# Mutating a minibinder against an Ilumatobacter DUF4375 protein

The target is a DUF4375 domain-containing protein from Ilumatobacter sp., possibly a single domain of it.

Target sequence: MAGEATTEGGDPWVLYSQLALADPTSWTSAQRALVAIGGLRTEVNNGGFEQYFFNSAGNLAEHAVAAALANGEPALADLVRCAIAVLGNGYTPEWTTRQDMVVEVDSSAFASLDAEFYDLEAVADLDDLMRRLAAAISSA

Starting binder: MTKEEFIELIERLRGKRFSELSKSDKKLIKDFFHENPGEMRRFGFLSFTDPDALDAFIEFLRR

Modelled complex:
């Protein structure tokens, strides 16, 4: 997944995995940002934005937008914002309520956004984004 | 639906991307999660294309 370089805080994906298992109420804002981006990448690469919003990672979609924007990835932020807009007024961080909306959306509604995400993974250095987010946790 | 019926459903869906599922199957999955929120919280990620993750989930359901 990541290249050979790692931070002193370790592999961002190892840190992500540990934080994703922790109680969300214990997260600092820096920790939440890493979890939001790691969850986004995991779910969308695996099953697209439809899966992302169906699963609990989608609880943090608005945090993923904020983290991407604050860390110099406005194209990623815009993309996730567009994906949230597919759910319209139905987006909520509340998991079970959001699932009610997701199952009513035509899967094709996410197709072009999924393709844009895959293109962005190919050209934007999102591994570096994860390293920067992890470094912010260590320096806090 | 029972845990056994749910396991049969997710075995049928093995290997499919989420967008390939029928709307009725997606609703059955959603309904199962809503009726089993404590158990599903431990597996906040359900993927039919990751065989190890899916196997672990099925074993969890059978406990």
């Amino acid at each position: 997944m990541a290249g050979e370089a790692t931070t002193e805080g370790g592999d961002p994906w190892v840190l992500y995995s540990q934080l994703a298992l922790a109680d969300p109420t214990s997260w600092t804002s820096a920790q939440r940002a890493l979890v939001a981006i790691g969850g986004l990448r995991t779910e969308v690469n695996n099953g697209g934005f439809e899966q992302y919003f169906f699963n609990s990672a989608g609880n943090l979609a608005e945090h993923a937008v904020a983290a991407a924007l604050a860390n110099g990835e406005p194209a990623l932020a815009d993309l996730v914002r567009c994906a949230i807009a597919v759910l319209g007024n139905g987006y909520t961080p509340e998991w079970t309520t959001r699932q009610d909306m997701v199952v009513e959306v035509d899967s094709s509604a996410f197709a072009s956004l999924d393709a844009e995400f895959y293109d962005l993974e190919a050209v934007a250095d999102l591994d570096d984004l994860m390293r920067r987010l992890a470094a912010a946790i260590s320096s806090a | 639906m029972t845990k056994e019926e749910f396991i049969e459903l997710i075995e049928r869906l093995r290997g499919k991307r989420f967008s390939e599922l029928s709307k009725s199957d997606k609703k059955l999955i959603k309904d199962f999660f809503h009726e089993n929120p404590g158990e599903m919280r431990r597996f906040g990620f359900l993927s039919f294309t990751d065989p190890d993750a899916l196997d672990a989930f099925i074993e969890f359901l059978r406990r």

All structures and binding effects described here are computed, and none has been measured.

## 1. F33L

In the starting design, our initial reference, F33 on binder helix 2 lies against target F54. With leucine there, the variant ranks higher and becomes the reference. L33 still meets F54, so an aliphatic side chain appears sufficient. Elsewhere, binder K23 engages target E104 and binder H34 loses a hydrogen bond, leaving the source of the gain uncertain.

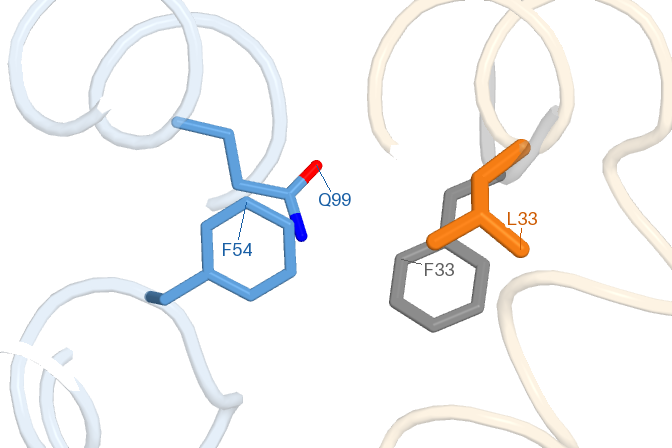
F33L beside target F54 and Q99, with the old side chain gray, the new one orange and target residues blue. Each close-up shows one of several predicted models, with close polar atoms joined by dashes; the description keeps to bonds found in a majority of the models.

## 2. G44S

Binder G44, in a loop, only grazes target E43, N55, S56 and W95. Serine leaves the ranking essentially unchanged, so glycine stays. S44 reaches W95, apparently for little benefit.

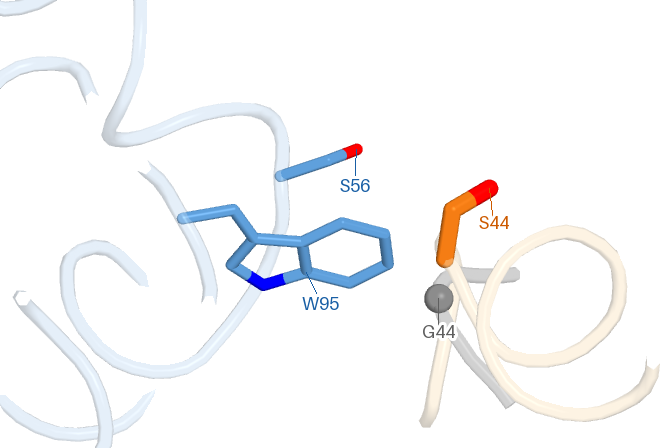
G44S with target S56 and W95.

## 3. S19P

The binder's loop residue S19 makes marginal contact with target E50 and S107. The modelled interface improves with proline, and this mutation is carried forward. P19 rests on target G47, whose lack of a side chain probably leaves room for the ring. Proline may also stiffen the loop.

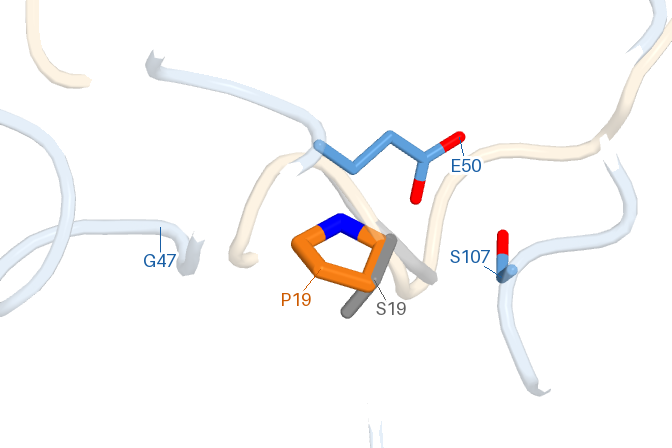
S19P with target G47, E50 and S107.

## 4. G38D

G38, on binder helix 3, has no consistent contact with the target. Aspartate ranks about level and is not adopted. It too stays clear of the target, which likely explains the indifference.

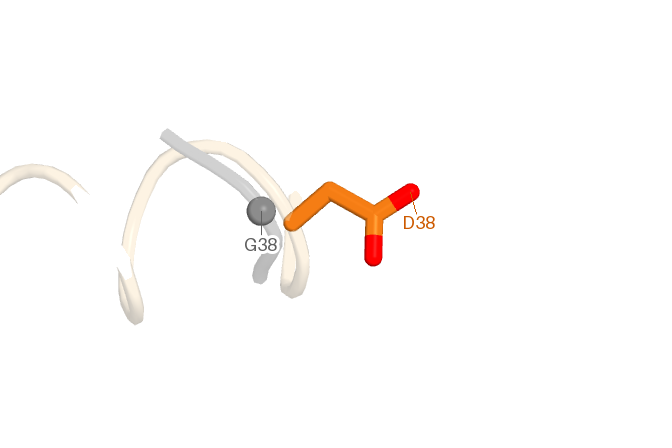
G38D, with no target residue close enough to draw.

## 5. F45A

In the current reference, binder loop residue F45 just brushes target A20. Trimming it to alanine makes no appreciable difference, and the reference stands. A45 holds no contact, suggesting that the ring contributes little.

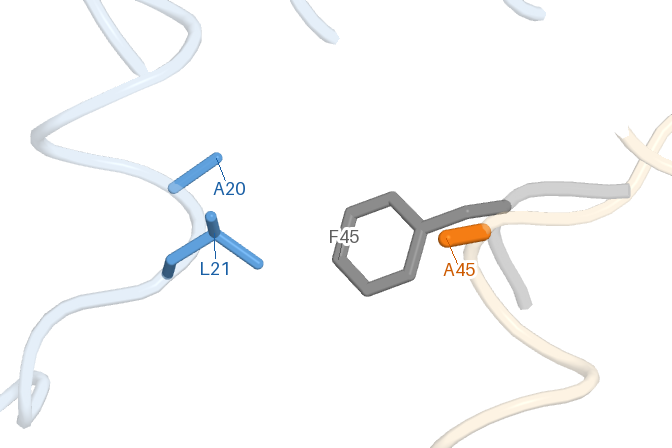
F45A with target A20 and L21.

## 6. K26Y

K26, on binder helix 2, forms a salt bridge with target E50, leans on V103 and hydrogen-bonds to S107. Predicted affinity falls sharply with tyrosine. Y26 hydrogen-bonds to E50 and contacts F54 and V103, but the charge pairing and S107 bond are gone, and binder P19 and F43 lose their packing. A rigid, neutral ring seems a poor substitute for a flexible cation.

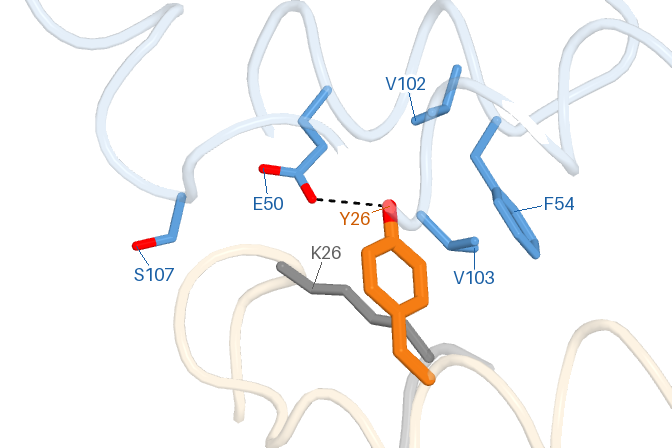
K26Y with target E50, F54, V102, V103 and S107.

## 7. I29V

Binder I29, also on helix 2, sits against target F54. Valine ranks much the same, so isoleucine remains. V29 still reaches F54, and although binder F43 loses touch with that ring, the patch seems to tolerate a missing carbon.

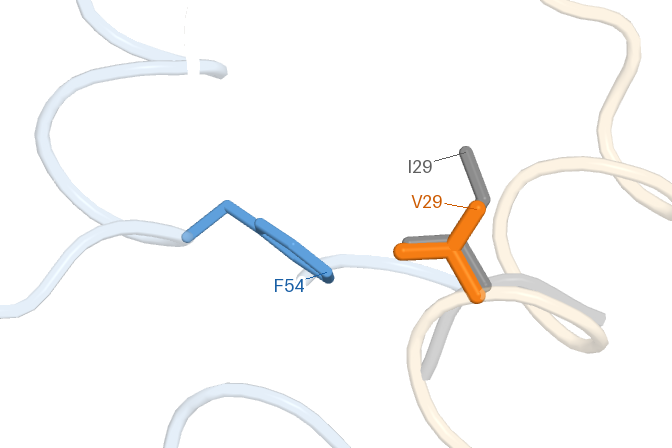
I29V with target F54.

## 8. M40I

From binder helix 3, M40 lies across target W95 and T96. Isoleucine is expected to hurt. It retains W95 but not T96, and binder F43 comes off target F54, despite some new contacts elsewhere. Methionine's longer, unbranched chain probably spans this surface better.

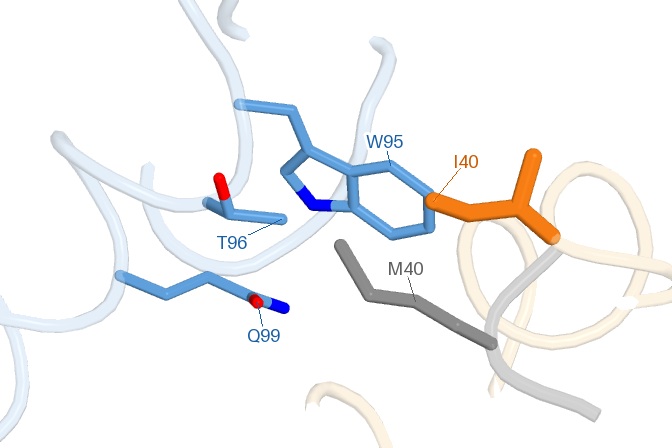
M40I with target W95, T96 and Q99.

## 9. K26E

This mutation reverses the charge of the binder lysine that contacts target E50, V103 and S107. The variant ranks far lower. The binder shifts, and E26 only skims target F54 and V103. Facing E50 with another carboxylate likely turns attraction into repulsion.

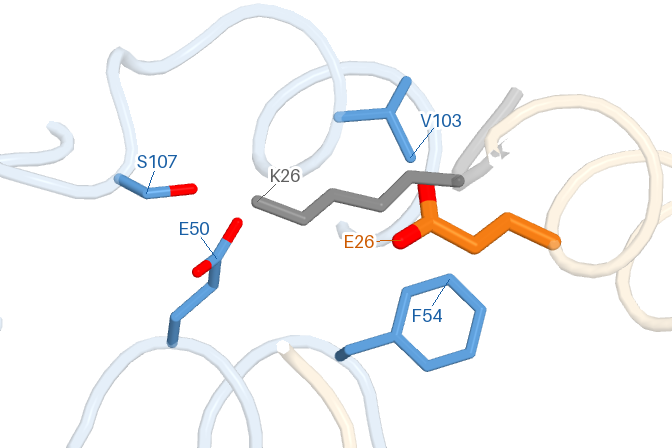
K26E with target E50, F54, V103 and S107.

## 10. K30Y

On binder helix 2, K30 runs along target F54, Q99 and V103 and makes a salt bridge with D100. With tyrosine, the modelled interface deteriorates severely. No reliable binding arrangement emerges, so new contacts cannot be read. Lost charge and added bulk are both plausible causes.

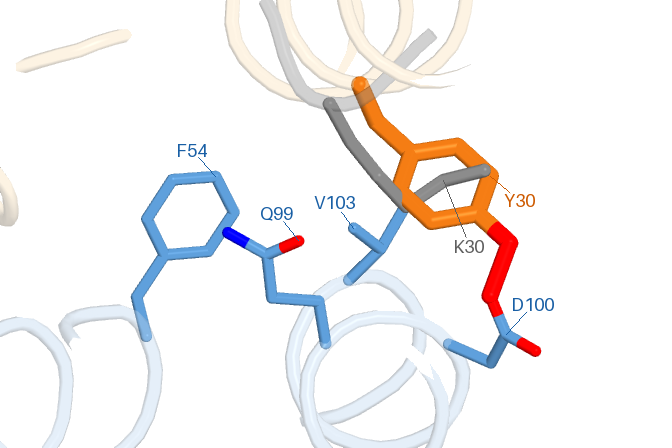
K30Y with target F54, Q99, D100 and V103.

## 11. L46T

Binder L46, in a loop, lightly touches target Q51 and N55. Predicted affinity holds steady with threonine, which is not retained. T46 makes no lasting contact, while binder F45 settles against target L21. The side chain at 46 looks peripheral.

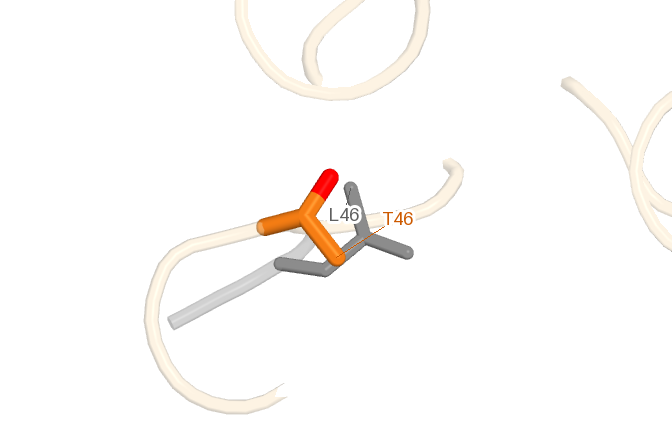
L46T, with no target residue near enough to show.

## 12. K26R

Here arginine replaces the binder lysine lying between target E50, V103 and S107. It ranks lower. R26 keeps all those interactions and adds a hydrogen bond to the target's V105 backbone, so the contacts do not explain the loss. Preserving charge may be why it fares better than tyrosine or glutamate.

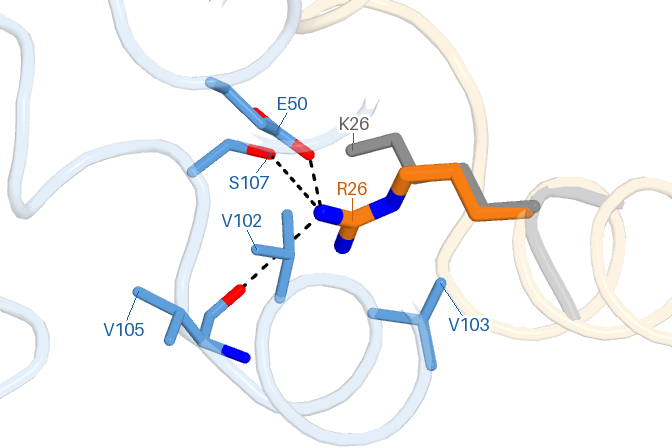
K26R with target E50, V102, V103, V105 and S107.

## 13. R17E

The binder's loop residue R17 hydrogen-bonds to target Y118 and the backbone of N46. Predicted affinity falls with glutamate. E17 loses both bonds and scarcely reaches N46, presumably because it is shorter and cannot donate hydrogen bonds as arginine does.

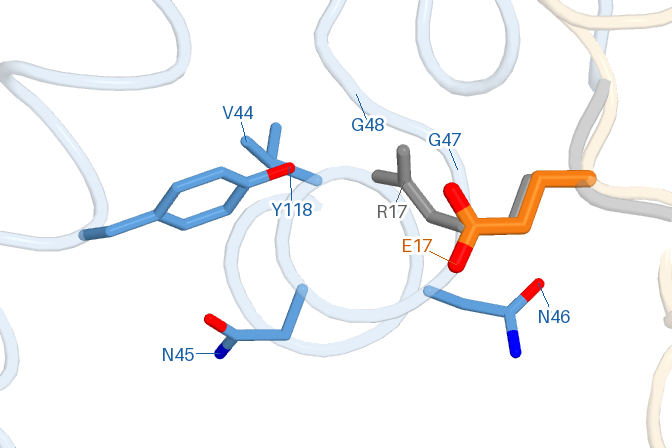
R17E with target V44, N45, N46, G47, G48 and Y118.

## 14. F18V

Next along that binder loop, F18 nestles against target E50, Q51 and F54. The modelled interface deteriorates with valine. V18 touches the same residues and adds a backbone hydrogen bond to Q51, but the binder moves, breaking bonds from its R17 to target Y118 and its K26 to target S107. The large ring probably helps set the docking geometry.

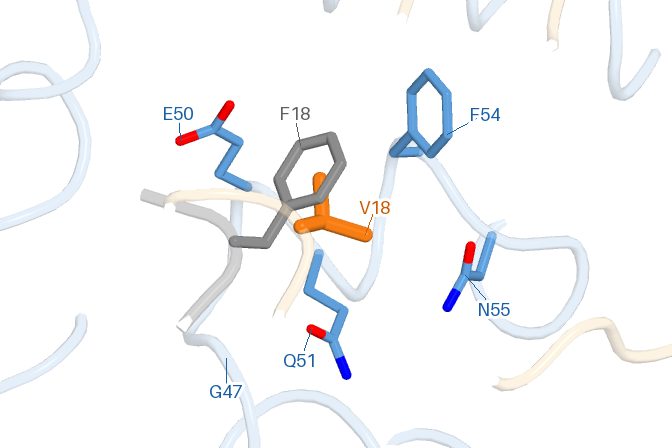
F18V with target G47, E50, Q51, F54 and N55.

## 15. F45N

Binder F45, with its glancing contact to target A20, now changes to asparagine. The mutation is expected to help, and it joins the reference. N45 lies against target E43 and hydrogen-bonds to the S56 side chain and the S56 and A57 backbone. Binder G44 and L46 gain backbone bonds to target S56 and N55, respectively, and binder H34 regains its bond to the target's T96 backbone. Since alanine made no difference, the benefit likely comes from the amide rather than removal of the ring.

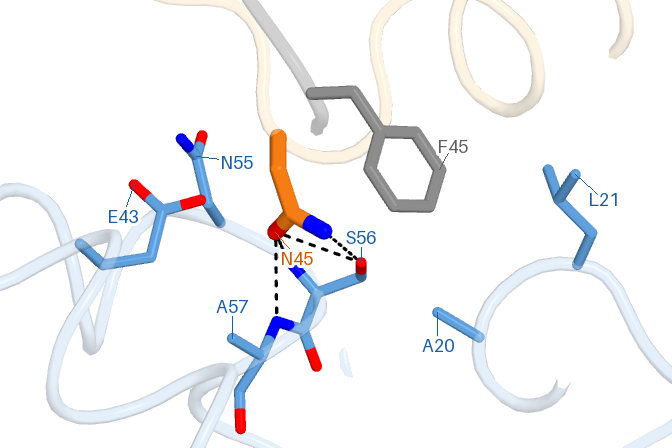
F45N with target A20, L21, E43, N55, S56 and A57.

## 16. G44A

Binder G44 now shares a backbone hydrogen bond with target S56. Alanine ranks lower. A44 preserves that bond and touches target W95, but binder N45 loses its contacts with E43 and the S56 backbone. Serine was tolerated before N45 arrived, so glycine may matter chiefly for positioning the asparagine.

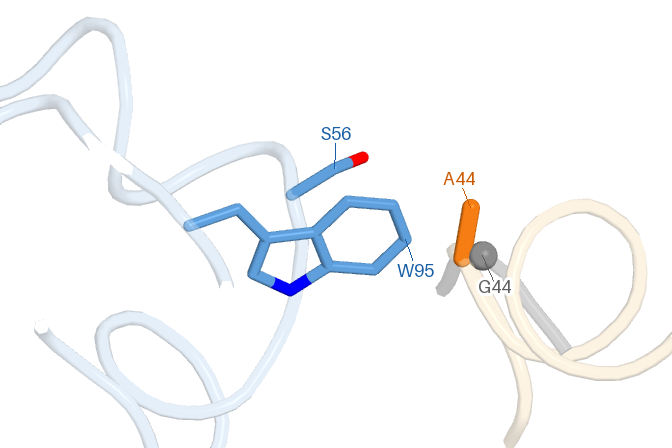
G44A with target S56 and W95.

## 17. L54A

L54, on binder helix 4, makes no persistent target contact. Alanine lowers the predicted affinity. A54 is also off the interface, yet binder H34 and N45 lose backbone bonds to target T96 and S56. The effect looks indirect, perhaps through looser packing within the binder.

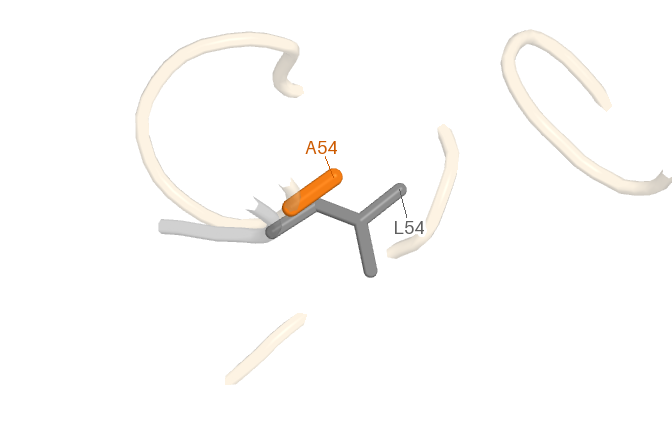
L54A, with no target residue within drawing range.

## 18. M40E

Glutamate replaces the binder methionine that covers target W95 and T96. The variant ranks much lower. E40 holds neither contact, and binder N45 loses its bond to the target's S56 backbone. Taken with isoleucine's smaller loss, this suggests the site needs both nonpolar character and reach.

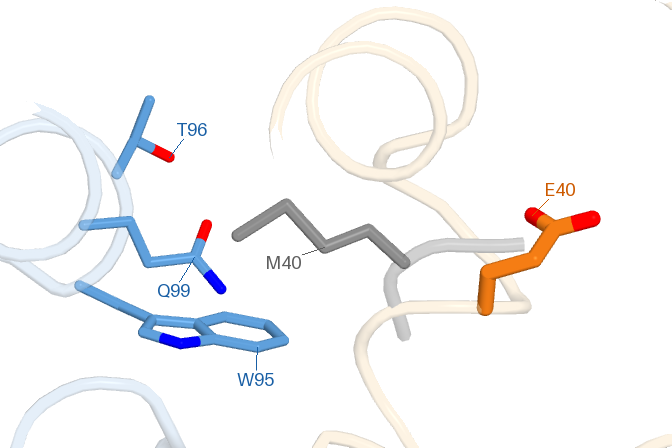
M40E with target W95, T96 and Q99.

## The final design

The best design combines S19P/F33L/F45N. It ranks far above the start, and its interface is predicted with confidence.

Final binder: MTKEEFIELIERLRGKRFPELSKSDKKLIKDFLHENPGEMRRFGNLSFTDPDALDAFIEFLRR

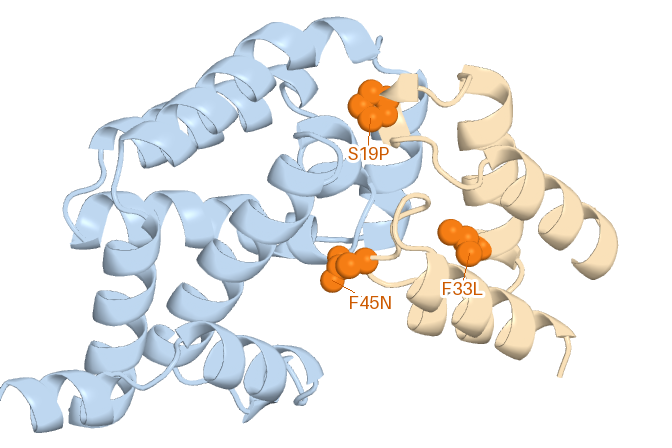
The final complex, with the target pale blue, the binder pale orange and side chains that differ from the start as orange spheres.

## What this target wants

The predictions favor lysines at binder positions 26 and 30, pairing with target E50 and D100 while their aliphatic stems cover V103. Tyrosine is very costly at either position, as is glutamate at 26, where even arginine falls short.

Around target F54, they favor a large ring at binder 18 and leucine over phenylalanine at 33, with isoleucine or valine acceptable at 29. Target W95 and T96 suit a long, nonpolar methionine at binder 40, rather than a branched or acidic residue.

In the binder's loops, the preferred residues are arginine at 17, donating hydrogen bonds toward target N46 and Y118; proline at 19, over target G47; and asparagine at 45, bonding to target S56 and A57, with glycine before it. Binder positions 38 and 46 appear permissive, but the predictions argue against trimming binder L54, even though it lies off the interface.